# Shaping a minibinder for the regulatory protein SoxS

The target is the regulatory protein SoxS: MAKVALDMQAALERRRRTGEAGTTTSRILARGAGWSVADVICTAGPRDRPFEERHAQHSIAVVLSGSFQYRTTTGGGVMTPGAIMLGNPGQCFECGHAHGEGDHCVAFWFSPDYFERIVADAGVRGRLNFRTPRLPPVRAMAPLVAAAGVGTEVERSEAAWEELGILLLGEAVQSSGDVTRGPRTPPHAEARVSAAVRAIEAMPDAPHTLASLAAASGVSPFHFLRTFRQVAGVTPHQYVLRARLRAAAWQLATPTPVRILDVALDSGFGEASNFDRAFRTEFGVSPRAYRQRFVEP

The starting design is a minibinder of 74 residues: MLTKEEIKKKIEELYEKYYKKNLKKLLEETKKLIKDNGYGFYVGFEKDEDGNLKLFVYVYEPYSDDEFDLELEI

This is the structural model for those sequences.
């Protein structure tokens, strides 16, 4: 089991024992001229009031575990693992945990001068702000999300963290996002999808199907597919695949060797060939090559 | 002249013969087509937001993001 999920759960257990209010704690992972990155764990839950934040810098928060609701002037919705929250300078946003406890993020902050330089270098001159409050948990972002999670447990150089930040920023500024003109999702839809996501994340290898997830949610498969796609930005099938492969990548990121077959089975793949193909599609390298990055010589 | 009950029975027989049998065949052949090509699926009857009954077909490649869905008039 990946330690990323355990860190959030340990913080939640401490809160339960002490009776403290929900809180956010952060640990600086790296910083440089015009940028910084932190490991952020929030223990807020349904009994905590939503809180507001306002920041002077652009921010990118990679969601690793848990979930939360957010609202901003550019929109609102649900943040799920694999999704990326985008914040603009001076923007006020409200975060709440009405549908479950806790979240764990890796958050980047960029000064205005740094942001402008990176955007210009990416060929998107004149862009001052992100166009959307969220990038959904799509496959294209999966390698970056996995790398962020690994970095909370395996030491990374300042240069490696900056490179990840630049890659995330480049994807975020070039993305049209999922800005659509649909109505805001109703609160019961957000609750339903949040519960399904938390169930998938608790056991990614379980045999989740459209039918079983819809039944657990008390709605028809057609309604569930539409609602989940609207709220999460990907279909339930795509989300399950994302969660399984993310868990596999985190399991492979260890200094001691792990067997590829064991990772495949633990991630819900019945055969190593299917796992290898899916993993290559998601991360661009074989599971063996990915693991080799972390094995001590 | 047929009785009310005899007319009801004949209508049910026409429904079975021309509609239900063909719909059953459509379902069977649709599922077979999808299975034979190695895809995952859900096929079922669903009402749309206007209350119209549709055949909902959802097809996905088990180990990639490739998928589609469609609604068919019935």
């Amino acid at each position: 089991m990946a330690k990323v999920a355990l860190d959030m759960q340990a913080a939640l257990e401490r809160r339960r024992r002490t009776g403290e209010a929900g809180t956010t704690t952060s640990r600086i992972l790296a910083r440089g001229a015009g940028w910084s990155v932190a490991d952020v764990i929030c223990t807020a839950g349904p009994r905590d009031r939503p809180f507001e934040e306002r920041h002077a810098q652009h921010s990118i928060a990679v969601v690793l575990s848990g979930s939360f609701q957010y609202r901003t002037t550019t929109g609102g919705g649900v943040m799920t693992p694999g999704a990326i929250m985008l914040g603009n300078p001076g923007q006020c946003f409200e975060c709440g945990h009405a549908h479950g406890e806790g979240d764990h993020c890796v958050a980047f902050w960029f000064s205005p001068d740094y942001f402008e330089r990176i955007v210009a270098d990416a060929g998107v001159r004149g862009r001052l702000n992100f166009r959307t409050p969220r990038l959904p948990p799509v496959r294209a972002m999966a390698p970056l999300v996995a790398a962020a999670g690994v970095g909370t447990e395996v030491e990374r150089s300042e240069a490696a963290w900056e490179e990840l930040g630049i890659l995330l920023l480049g994807e975020a500024v070039q993305s049209s996002g999922d800005v659509t003109r649909g109505p805001r999702t109703p609160p019961h839809a957000e609750a339903r999808v949040s519960a399904a996501v938390r169930a998938i994340e608790a056991m990614p290898d379980a045999p989740h199907t459209l039918a079983s997830l819809a039944a657990a949610s008390g709605v028809s498969p057609f309604h569930f597919l539409r609602t989940f796609r609207q709220v999460a930005g990907v279909t339930p099938h795509q989300y399950v695949l994302r969660a399984r492969l993310r868990a596999a990548a985190w399991q492979l990121a260890t200094p001691t060797p792990v067997r590829i077959l064991d990772v495949a089975l633990d991630s819900g793949f019945g055969e190593a060939s299917n796992f290898d193909r899916a993993f290559r599609t998601e991360f661009g390298v074989s599971p063996r090559a990915y693991r080799q990055r972390f094995v001590e010589p | 002249m047929l009785t009310k009950e005899e007319i009801k029975k004949k209508i049910e027989e026409l429904y079975e013969k021309y509609y239900k049998k063909n719909l059953k065949k459509l379902l069977e052949e649709t599922k077979k087509l999808i299975k034979d090509n190695g895809y995952g699926f859900y096929v079922g009857f669903e009402k749309d937001e206007d209350g119209n009954l549709k055949l909902f077909v959802y097809v996905y490649e088990p180990y990639s993001d490739d998928e589609f869905d469609l609604e068919l008039e019935i």

The site is mostly helical. Binder strands lay Y42, F56 and Y58 across a hydrophobic patch formed by target L210, P221, F222 and L225. A binder loop reaches target H237, Q238, R242, F269 and N274, while acidic residues on the third strand pair with target R226 and R229.

Every structure and effect on binding described here is computed, not measured. Each candidate is made from the template, meaning the best design so far.

## The binder's loop and flanking strands

Problem: What happens with E61→S in the binder's loop and E67→Q on its third strand?

Solution: The pair is computed to be unfavorable, and the template stands. S61 keeps the backbone hydrogen bond to target H237. Q67 still bonds to target T235 but loses the glutamate's bond to Q238. Nearby, binder S64 loses its backbone bond to H237, and binder Y63 trades target F269 for R277. Both mutations remove negative charge, which may matter at this arginine-rich site, but neither can be blamed alone.

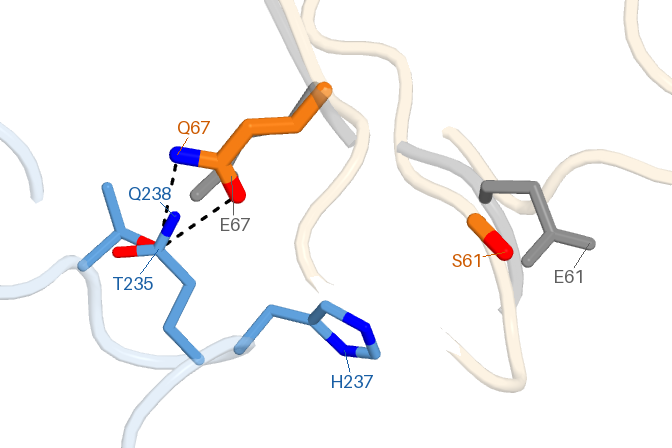
E61→S and E67→Q are shown with target T235, H237 and Q238, with old side chains gray, new ones orange and target residues blue. Dashes in these pictures mark polar contacts in a single prediction; the discussion ignores those that don't recur across predictions.

Problem: How does K54→I, on the binder's second strand, affect the complex?

Solution: It is predicted to stabilize the complex and enters the template. The lysine has no lasting contact with the target, whereas isoleucine rests against target F222, plausibly because a branched hydrocarbon suits an aromatic ring. Binder Y42, E46 and D48 also gain contacts with target A211, P221 and F222, respectively.

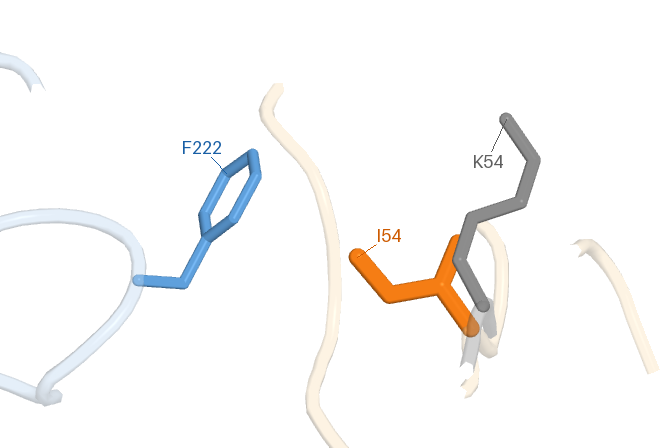
K54→I is shown with target F222.

Problem: What follows from pairing S64→D in the loop with E71→A on the third strand?

Solution: This candidate is more likely to bind, by the model, and both mutations carry forward. D64 retains serine's backbone bond to target H237 and adds a salt bridge to target R139. A71 gives up a salt bridge to target R226 and only grazes F222, while binder E67 loses its hydrogen bond to target Q238. The new charge pair may outweigh these losses, though this candidate cannot separate the mutations.

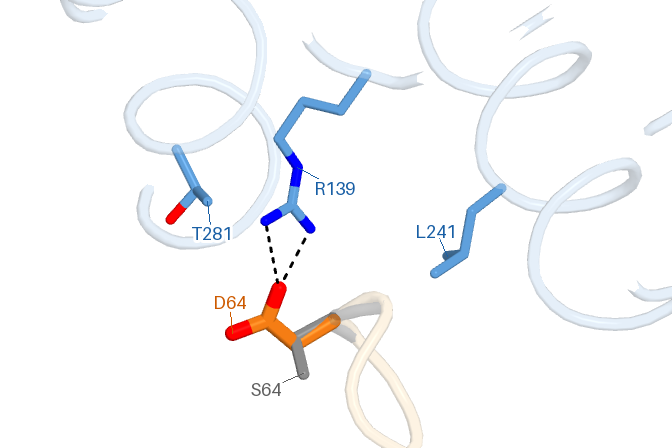
S64→D is shown with target R139, L241 and T281.

## The binder's second helix and position 64

Problem: What does T30→S do in the binder's second helix?

Solution: The mutation is computed to be favorable and joins the template. Neither threonine nor the smaller serine makes sustained contact with the target, so the contacts do not explain the gain.

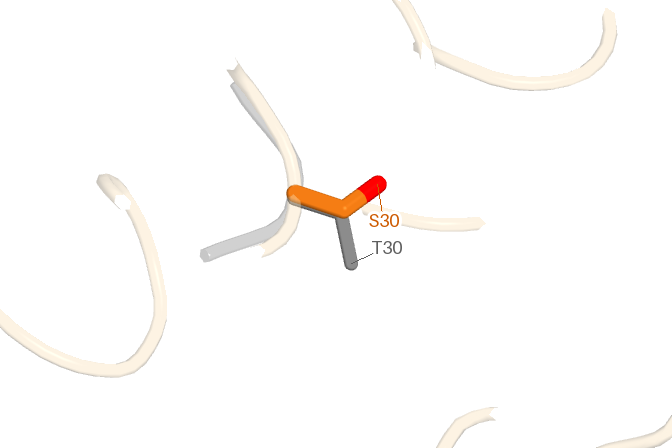
T30→S is shown with no target residue near enough to draw.

Problem: How does the template respond to D64→S in the loop?

Solution: The reversal is predicted to destabilize the complex, so D64 stays. Serine preserves the backbone bond to target H237, but the salt bridges from binder positions 64 and 65 to target R139 both disappear. Binder E67 regains its bond to target Q238, apparently too little to compensate. This isolates the value of aspartate at 64 and suggests that pairing with R139 is the reason.

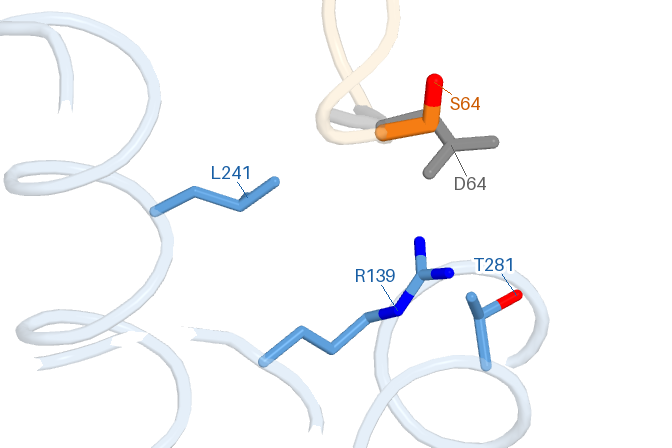
D64→S is shown with target R139, L241 and T281.

Problem: What comes of L27→V in the second helix?

Solution: Predicted binding is about the same, and the template keeps leucine. Neither side chain holds a contact with the target, and the helix appears to tolerate the shorter one.

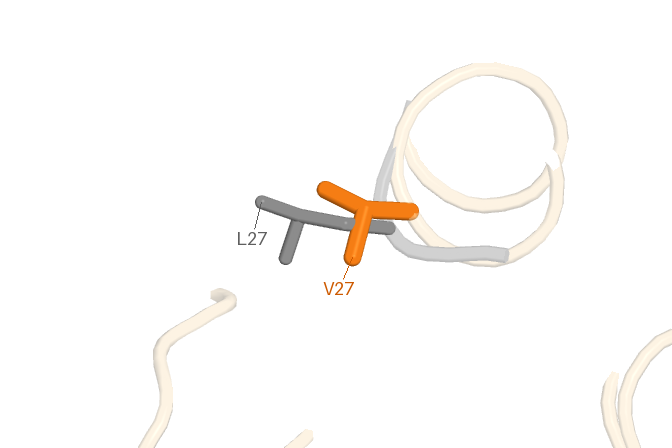
L27→V is shown without target residues, as none lies close enough.

## The binder's sheet and the target's hydrophobic patch

Problem: What is the effect of K10→E in the first helix together with Y58→L on the second strand?

Solution: The pair is computed to be roughly neutral and is not kept. Position 10 makes no steady contact with either charge. Y58 lies against target L210 and L225, whereas leucine reaches only L210. Binder Y42 gains a contact with L210, which may offset the loss.

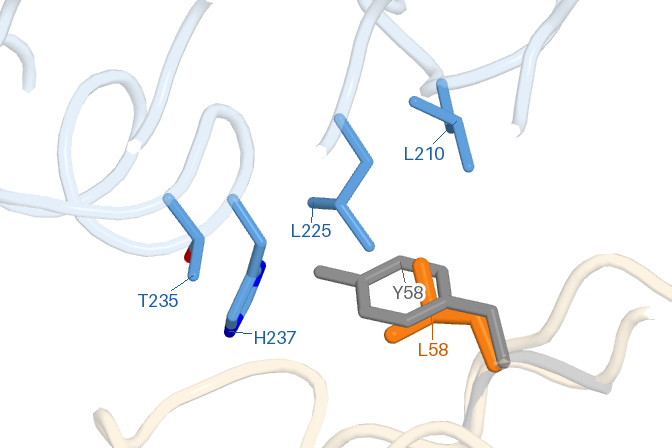
Y58→L is shown with target L210, L225, T235 and H237.

Problem: How does I54→Y fare on the second strand?

Solution: The candidate is less likely to bind, by the model, and I54 remains. Tyrosine fails to keep isoleucine's contact with target F222, and binder D48 loses that ring too. Since lysine also misses F222, the position seems to suit a compact hydrophobic side chain better than a long or bulky one with a polar tip.

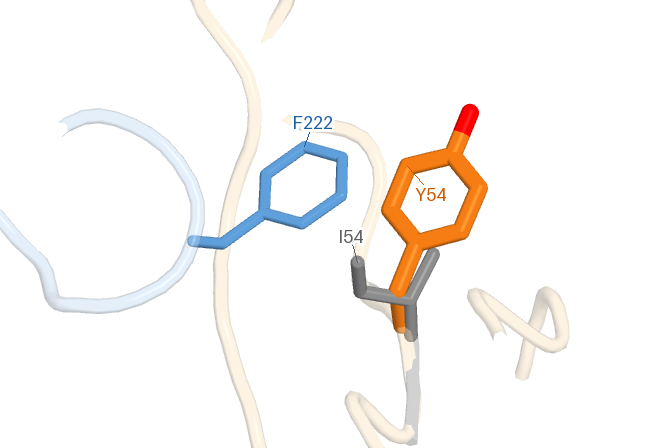
I54→Y is shown with target F222.

Problem: What happens when E46→M on the first strand accompanies E67→D on the third?

Solution: The predicted stability of the complex hardly changes, and neither mutation is adopted. Methionine still lies against target P221 and F222 but lacks glutamate's hydrogen bonds to S220 and the F222 backbone. The shorter D67 keeps its hydrogen bond and packing with target T235 while losing touch with Q238.

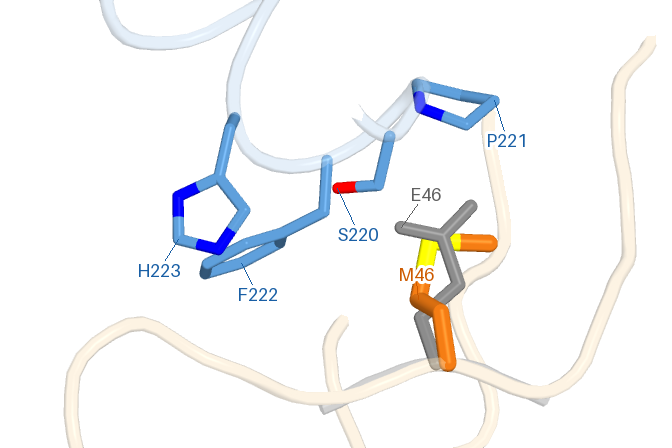
E46→M is shown with target S220, P221, F222 and H223.

Problem: What does E46→M do by itself?

Solution: It too is computed to be about neutral, so the template retains E46. Again the hydrogen bonds go while the packing against target P221 and F222 persists. Those bonds may add little over bonds to water, or methionine's nonpolar surface may make up for them. Comparing the two candidates suggests that E67→D is also tolerated.

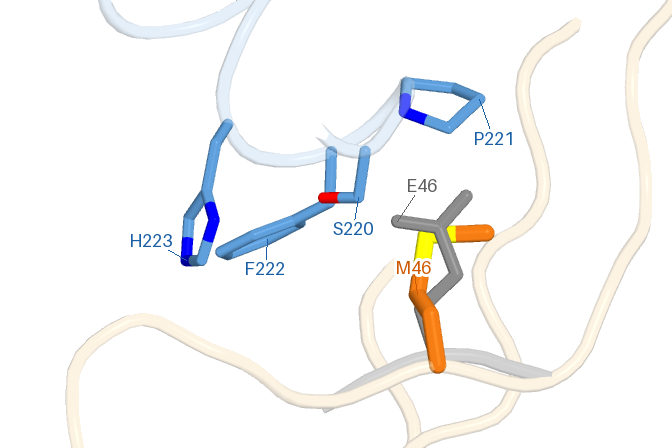
The single mutation E46→M is shown with target S220, P221, F222 and H223.

## The binder's loop and the strand leading into it

Problem: What results from Y63→Q in the loop?

Solution: The mutation is computed to be unfavorable, and tyrosine stays. Glutamine touches the same target residues, F269 and N274, so the identity of the partners does not explain the result. A broad aromatic ring probably fits against F269 better than a flexible, polar amide does.

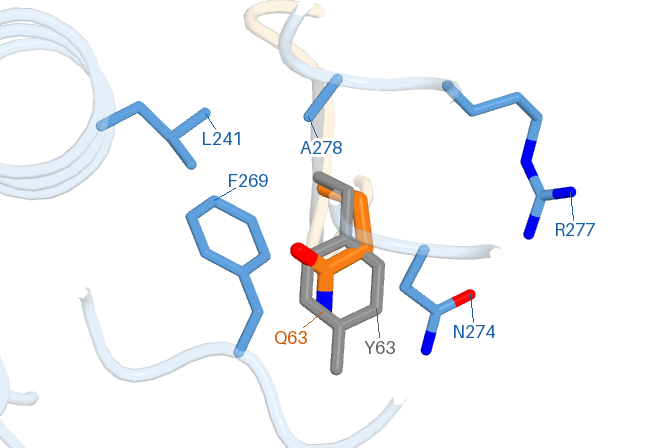
Y63→Q is shown with target L241, F269, N274, R277 and A278.

Problem: How does Y58→F on the second strand compare with the template?

Solution: It is about as likely to bind, by the model, and is not carried forward. Phenylalanine preserves the contacts with target L210 and L225 and adds one with H237. The tyrosine hydroxyl therefore seems dispensable, consistent with the earlier candidate bearing leucine here.

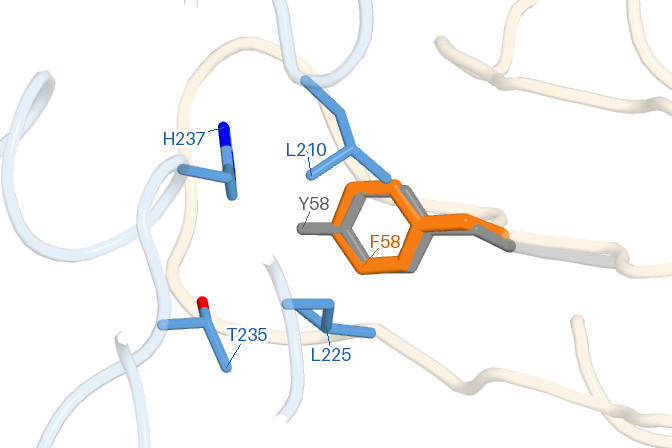
Y58→F is shown with target L210, L225, T235 and H237.

Problem: What does Y63→G do in the loop?

Solution: It is predicted to destabilize the complex greatly, leaving the template as it is. Without a side chain, position 63 loses target F269 and N274 and merely brushes L241 and A278, although binder Y42 gains target L210. The penalty exceeds that of glutamine, probably because glutamine preserves some packing. Glycine may also loosen the loop.

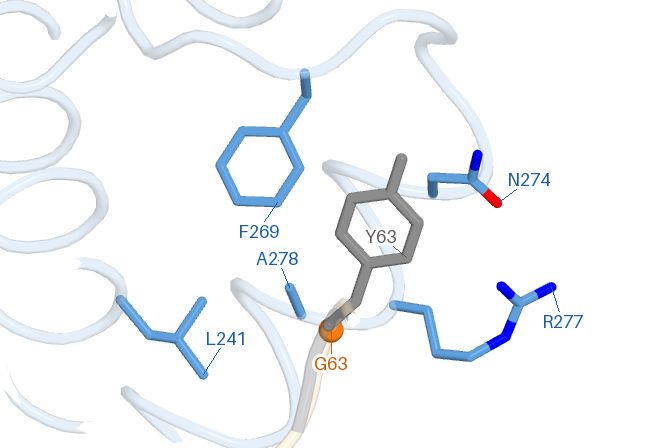
Y63→G is shown with target L241, F269, N274, R277 and A278.

Problem: What comes of combining Y58→L on the second strand with D65→P in the loop?

Solution: The pair is computed to be strongly unfavorable and is set aside. L58 again keeps target L210 and loses L225. P65 retains the backbone bond to target Q238 and meets L241, but forfeits aspartate's salt bridges to R139 and R242 and its packing against R139 and Q238. Binder D64 also loses its bridge to R139, while binder E67 gains contact with target H237. Because Y58→L is tolerated alongside K10→E, proline is the likelier cause, through lost charge or altered loop shape, though it is not tested alone.

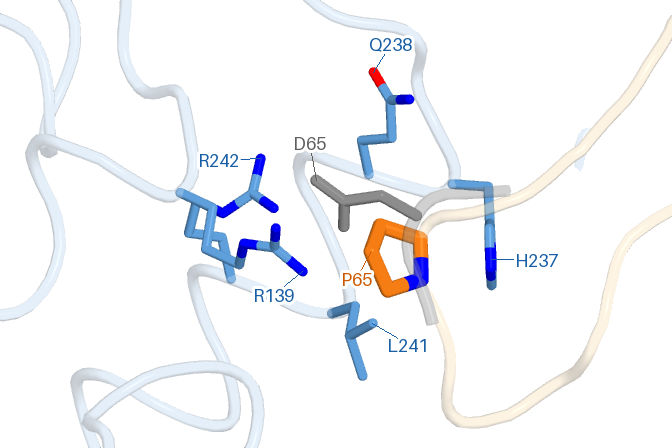
D65→P is shown with target R139, H237, Q238, L241 and R242.

## The whole interface

The best design overall carries T30→S, K54→I, S64→D and E71→A: MLTKEEIKKKIEELYEKYYKKNLKKLLEESKKLIKDNGYGFYVGFEKDEDGNLILFVYVYEPYDDDEFDLALEI

By the model, it is far more likely to bind than the starting design, and its interface is predicted with confidence.

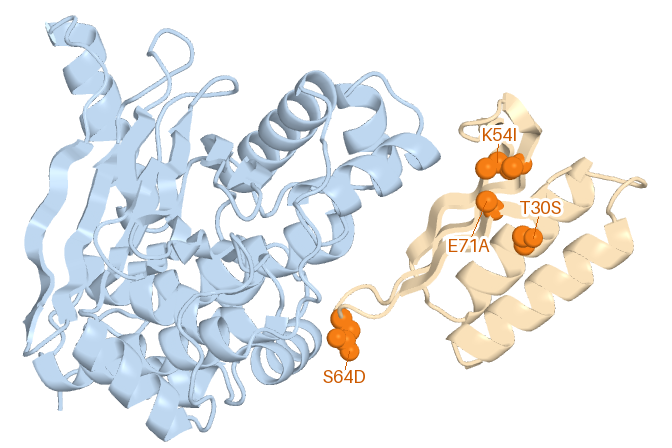
The final complex is shown with the target pale blue, the binder pale orange and side chains that differ from the start as orange spheres.

The predictions favor a sheet that covers target L210, P221, F222 and L225 with nonpolar surface, supplied here by binder Y42, I54, F56 and Y58. Position 54 does best with compact, hydrophobic isoleucine. Position 58 is more permissive, accepting phenylalanine and apparently leucine, and position 46 takes glutamate or methionine. Around this patch, binder E49 and D69 pair with target R226 and R229, although neither is tested by mutation.

In the loop, the predictions favor an aromatic ring at binder position 63 against target F269 and N274, and aspartates at 64 and 65 to engage target R139 and R242, supported by backbone bonds to H237 and Q238. They also prefer serine at binder position 30, for reasons the contacts do not reveal. They argue against lysine or tyrosine at 54, against combining E61→S with E67→Q, and against glutamine at 63 or serine at 64. Most strongly, they disfavor glycine at 63 and, probably, proline at 65.